# Varying a nanobody against a cubilin CUB domain

The target is a CUB domain of rat cubilin: CGGNYTDTDGELLLPPLSGPFSHSRQCVYLITQAQGEQIVINFTHVELESQMGCSHTYIEVGDHDSLLRKICGNETLFPIRSVSNKVWIRLRIDALVQKASFRADYQVA

The starting nanobody, numbered sequentially along its chain: QLQLVESGGGLVQAGGSMRLSCAASRNIANDLVGWHRQAPGKQRELVAKISRGEIIYADSVKGRFTISRDNTKNTVYLQMNSLKVEDTAVYYCAAADSPTDDTYWGQGTQVTVSS

This is the structural model for those sequences.
Amino acid sequence: CGGNYTDTDGELLLPPLSGPFSHSRQCVYLITQAQGEQIVINFTHVELESQMGCSHTYIEVGDHDSLLRKICGNETLFPIRSVSNKVWIRLRIDALVQKASFRADYQVA
Amino acid sequence: QLQLVESGGGLVQAGGSMRLSCAASRNIANDLVGWHRQAPGKQRELVAKISRGEIIYADSVKGRFTISRDNTKNTVYLQMNSLKVEDTAVYYCAAADSPTDDTYWGQGTQVTVSS
């Protein structure tokens, strides 16, 4: 899971995972575009267990040093727009998770 | 090096109640601790998990089961109410060790719900 993405548009996919695992997992997705560009990210599917609190299994979307959004459960998702040409997406999956999956599209704004 | 021992299982009639205990060999107040179960012929599934300040239940048990923790006894409990025949399974306690997140399992306790 994770990766580096430099195409002007693309798809980020976490296929369904079933736990439990011997360790928690962290996946990092880095999107880098030409300087001066902005990135729009649209989560089309998120399944991170139904829960409140977002401390066990979650997605964080960030731009440089700023956290733009923290996502867990199956929230209603609006597009996320970066300020800079670089976005990081961090997925944390706890070791006792039952199910986790997501799909997102990104494009240069 | 974390040891977990489950107890409290047994035979119970449908609609009844039962409390499972998971005793740990050390303080687990900061660990993620959960109950999983495995029915014959099925894969092990999450029932409930508890960490500092958060609790998660599987949809099939919400409103019927309650997970709790007594830090003075290093013990996590699963209170099971309104039991159904489909709750029949071996129930396992698991803990994710902080900071390594290594997972440790107990040996399990049988819960049998008769109609």

Every structure and every effect on binding described here comes from computation, not experiment.

1. If I swap the binder's Asp101 to Lys, does binding go down? Prediction: Yes, it drops. In the CDR3 loop, Asp101 hydrogen-bonds to target Ser24 and forms a salt bridge with target Arg92. The mutant has no reliable pose to inspect, but a positive lysine would probably repel that arginine.

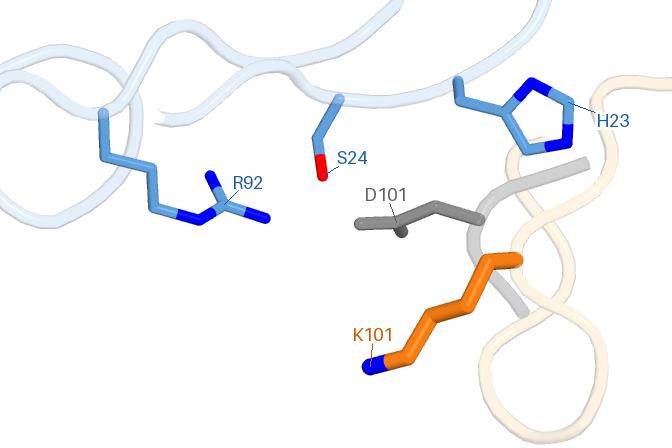
Asp101 to Lys beside target His23, Ser24 and Arg92, with the old side chain gray, the new one orange and target residues blue. These views use one predicted model apiece and draw its polar contacts as dashes; the text follows the consensus of the predictions, so the two can differ.

2. Does Ile55 to Thr, in CDR2, make the binder stick better? Prediction: Yes, it improves binding. Isoleucine has no consistent contact, and threonine only grazes target Gln51 and Met52. The benefit may be indirect: binder Lys49 gains contacts with target Met52 and Leu96, although binder His36 and Glu54 lose some. This mutant becomes the working design.

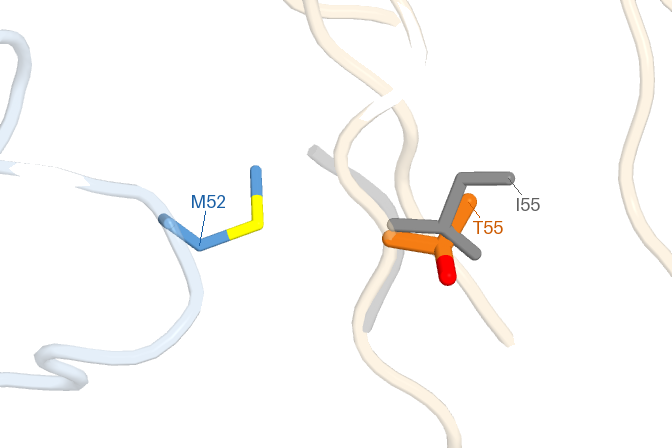
Ile55 to Thr near target Met52.

3. Does Ile56 to Asp raise, lower or preserve binding? Prediction: It lowers it. This CDR2 isoleucine rests against target Glu49, Gln51 and Met52. Aspartate loses the methionine contact and brings a negative charge close to Glu49, which likely repels it.

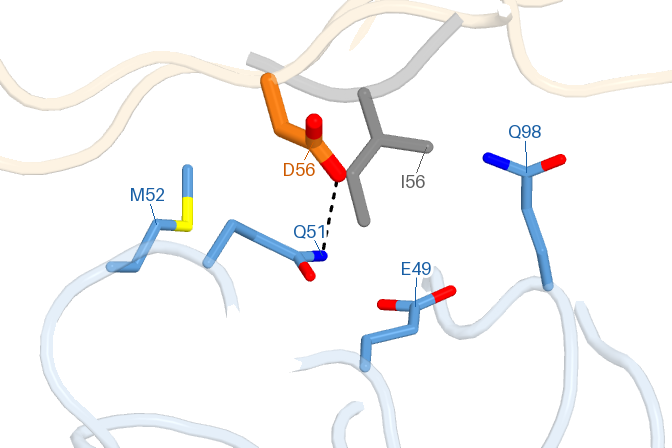
Ile56 to Asp with target Glu49, Gln51, Met52 and Gln98.

4. If I introduce Thr103 to Val in CDR3, does binding fall? Prediction: Yes, it falls. Threonine hydrogen-bonds to the backbone of target Phe21 and Ser22. Valine, similar in shape but without a hydroxyl, still touches Ser22 yet loses those bonds. That is the likely cost, though contacts also shift elsewhere.

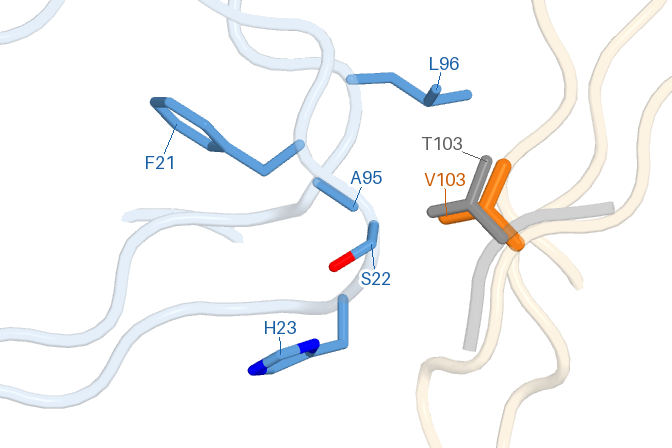
Thr103 to Val beside target Phe21, Ser22 and His23.

5. Does Ser51 to Asp help the binder hold on? Prediction: No, it makes binding far worse. This CDR2 serine sits against target His56 and hydrogen-bonds to it. The mutant cannot be placed with confidence, so perhaps the spot has trouble accommodating a larger, charged group.

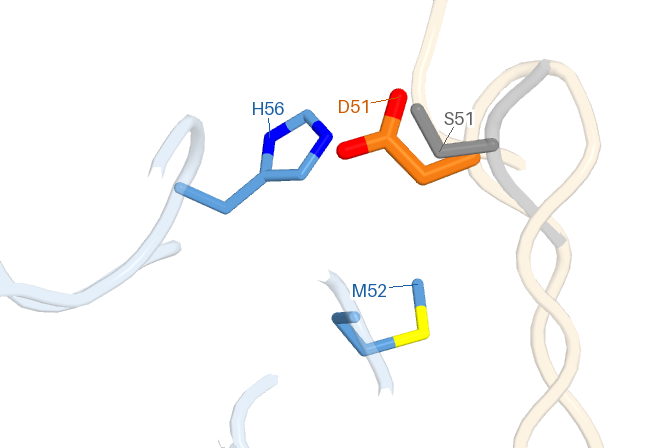
Ser51 to Asp near target Met52 and His56.

6. Does Ser51 to Gly strengthen, weaken or preserve binding? Prediction: It strengthens it. Glycine gives up the bond to target His56 and only brushes target Met52. Elsewhere, binder Asp102 gains a hydrogen bond to target His23, and target Leu96 trades contact with binder Leu32 for binder Ala96. Removing the side chain may let the loops settle better. The working design takes on Gly51.

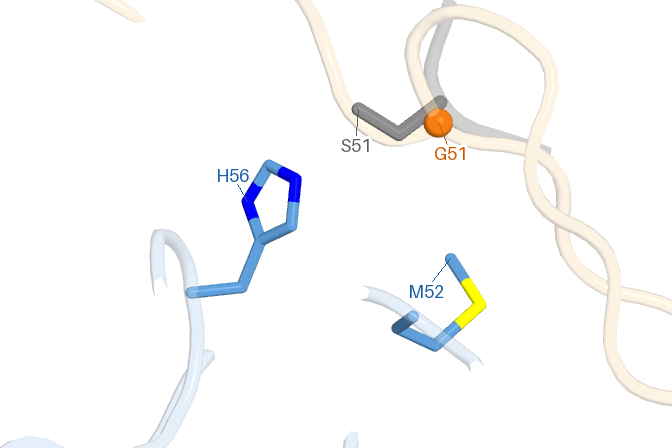
Ser51 to Gly near target Met52 and His56.

7. If I change Asp102 to Ile, does binding go down? Prediction: Yes, it drops sharply. This CDR3 aspartate lies against target His23 and hydrogen-bonds to it. Isoleucine's side chain cannot make that bond, a plausible cause, although the mutant gives no dependable pose to check.

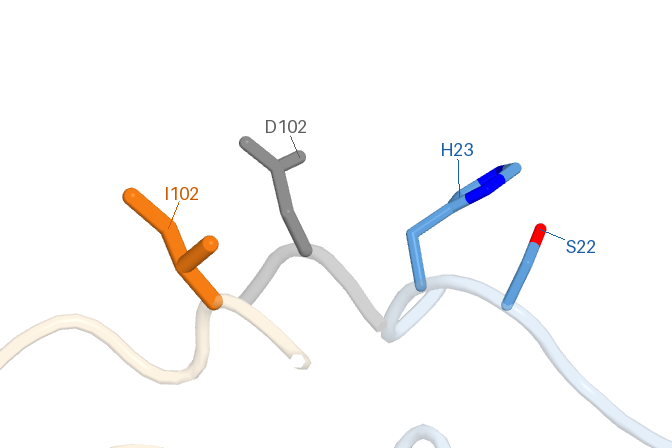
Asp102 to Ile beside target Ser22 and His23.

8. Does Asp101 to Ser make the binder stick better? Prediction: No, binding gets much worse. Aspartate holds target Ser24 and Arg92, whereas the mutant's placement is uncertain. Serine is polar but uncharged, so it cannot supply the salt bridge. The contacts do not explain why the penalty is so large.

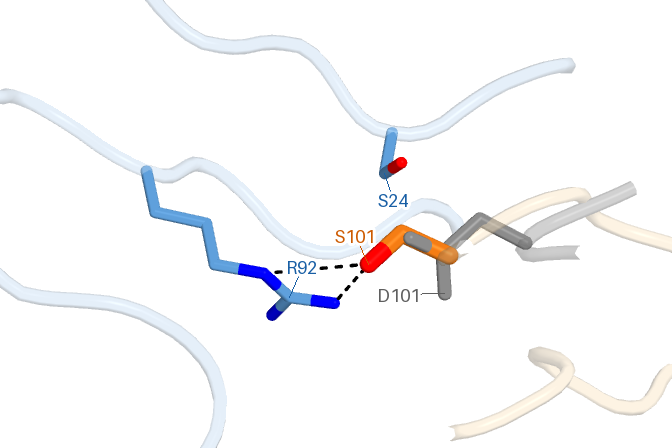
Asp101 to Ser with target Ser24 and Arg92.

9. Does Glu54 to Ser, in CDR2, raise, lower or preserve binding? Prediction: It lowers it. Both side chains touch target Met52, so the local contacts offer little explanation. Losses farther away may matter: binder Ala96 leaves target Leu96, and binder Thr103 drops a hydrogen bond to the backbone of target Ser22.

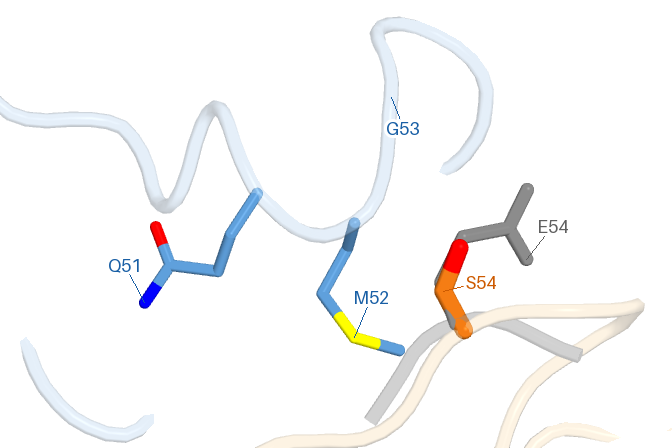
Glu54 to Ser near target Gln51, Met52 and Gly53.

10. If I swap Ala96 to Val in CDR3, does binding go down? Prediction: No, it goes up. Both residues meet target Leu96, and the larger valine probably fits that hydrophobic side chain more snugly. Binder Leu32 also regains contact with the same leucine, while binder Asp101 loses a hydrogen bond to target Ser24. Val96 joins the working design.

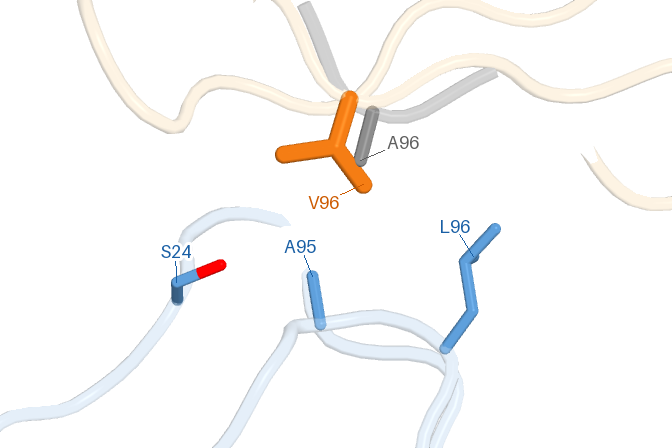
Ala96 to Val with target Ser24, Ala95 and Leu96.

11. With Gly51 and Val96 in place, does Ile56 to Asp improve the binder's grip? Prediction: No, it makes binding worse. This time aspartate keeps isoleucine's contacts with target Gln51 and Met52 and adds a hydrogen bond to target Gln98. It still sits near target Glu49, however, and the repulsion appears to outweigh the new bond.

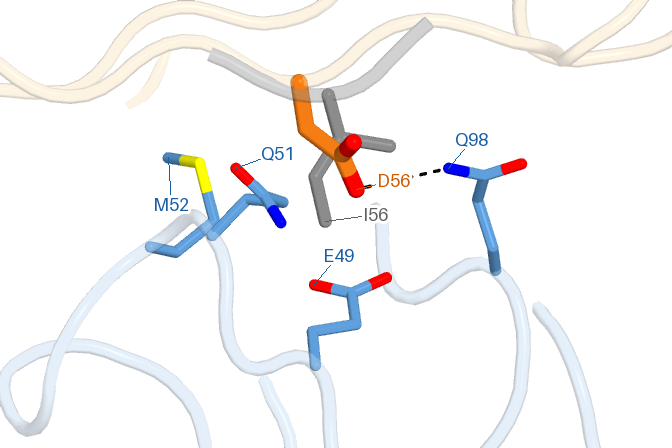
Ile56 to Asp among target Glu49, Gln51, Met52 and Gln98.

12. Does Thr103 to Gln raise binding, lower it or leave it alone? Prediction: It lowers it greatly. Threonine lies along target Phe21 and Ser22, bonding to their backbone. No trustworthy pose emerges for the mutant. Glutamine can form hydrogen bonds too, but it may be too long for such a close approach.

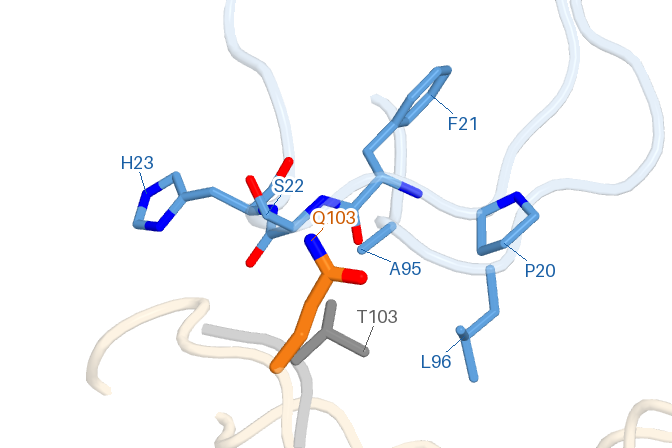
Thr103 to Gln beside target Pro20, Phe21, Ser22 and His23.

13. If I introduce Gly34 to Leu in CDR1, does binding suffer? Prediction: Yes, it falls steeply. Glycine makes only glancing contact with target Leu96, and the mutant finds no convincing fit. The space glycine leaves may be what matters, since a leucine here could crowd the target's own.

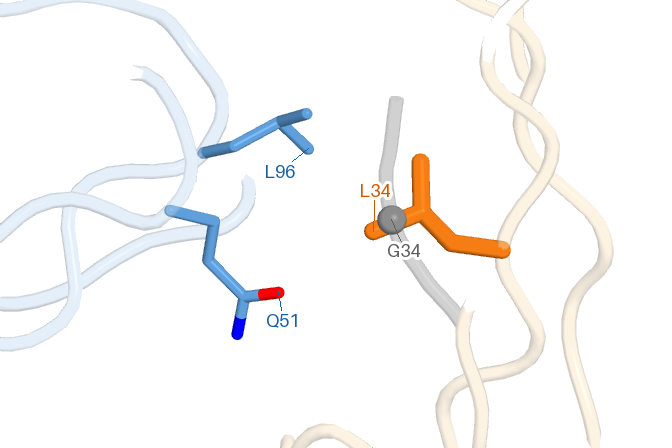
Gly34 to Leu near target Gln51 and Leu96.

14. Does Asp101 to Leu make the binder hold more tightly? Prediction: No, it weakens binding. Leucine keeps the backbone hydrogen bond with target Ser24 and rests against target His23, Ser24 and Arg92, but the salt bridge is gone. Together with the lysine and serine mutants, this suggests that the position needs a negative charge.

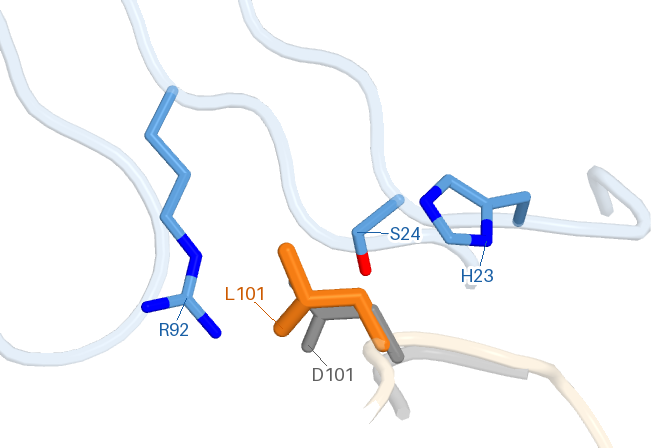
Asp101 to Leu with target His23, Ser24 and Arg92.

15. Does Gly34 to Phe raise, lower or preserve binding? Prediction: It lowers it by a wide margin. An aromatic ring now occupies a position where glycine just skims target Leu96, and the complex cannot be modelled reliably. As with leucine, lack of room is the likely reason.

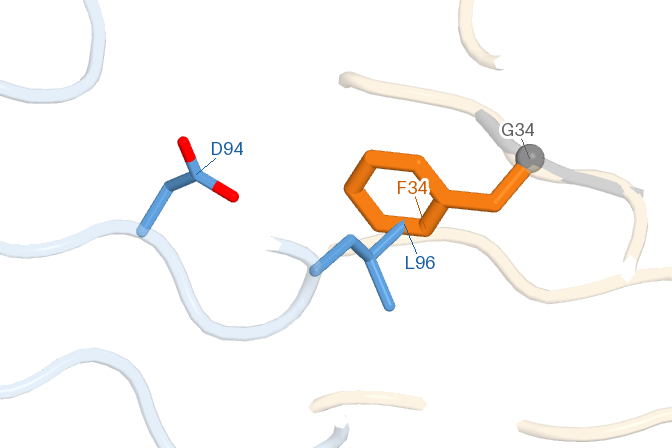
Gly34 to Phe near target Asp94 and Leu96.

16. If I change Tyr57 to Leu, does binding go down? Prediction: No, it holds roughly steady. Either side chain at this CDR2 position scarcely reaches target Gln98, so there seems little to gain or lose. The working design keeps its tyrosine.

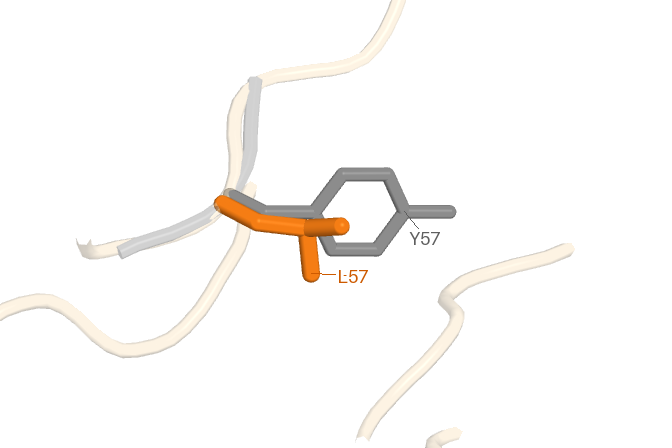
Tyr57 to Leu, with no target residue close enough to draw.

The best design overall combines Ile55 to Thr, Ser51 to Gly and Ala96 to Val. It is predicted to bind far better than the starting nanobody, and its interface is modelled with moderate confidence.

Its sequence is: QLQLVESGGGLVQAGGSMRLSCAASRNIANDLVGWHRQAPGKQRELVAKIGRGETIYADSVKGRFTISRDNTKNTVYLQMNSLKVEDTAVYYCAAVDSPTDDTYWGQGTQVTVSS

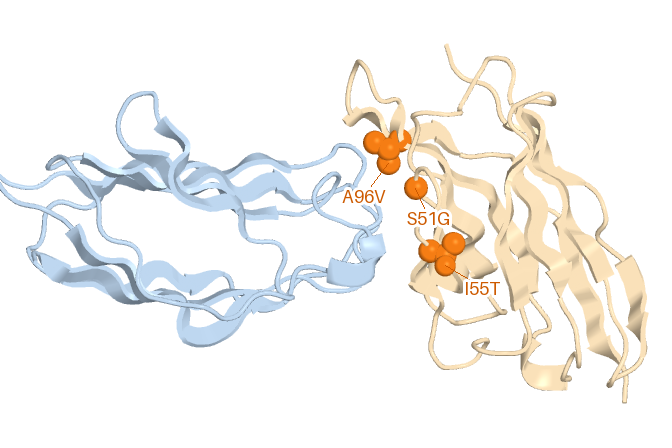
The whole final complex, with the target pale blue, the binder pale orange and the side chains that differ from the start as orange spheres.

So what does this target want from a binder? In CDR3, the predictions favor short, polar side chains: a negative Asp101 opposite target Arg92, Asp102 hydrogen-bonding to target His23, and Thr103 bonding to the backbone of target Phe21 and Ser22. Around target Leu96 they favor close, largely hydrophobic packing, with valine preferred to alanine at binder position 96. Binder Leu32, His36 and Ala94 surround the same leucine, while Gly34 apparently leaves it room.

In CDR2, the favored pattern is a hydrophobic Ile56 against target Glu49, Gln51 and Met52, along with binder Gly51, Glu54 and Thr55, whose benefits may be indirect. Binder Lys49 forms salt bridges with target Glu49 and Asp94, and framework residues Leu46 and Trp105 meet target Gln98 and Pro20, respectively, though no swap tests these positions. The predictions argue against bulk at binder position 34, aspartate at 51 or 56, and giving up the polar contacts of 101 to 103.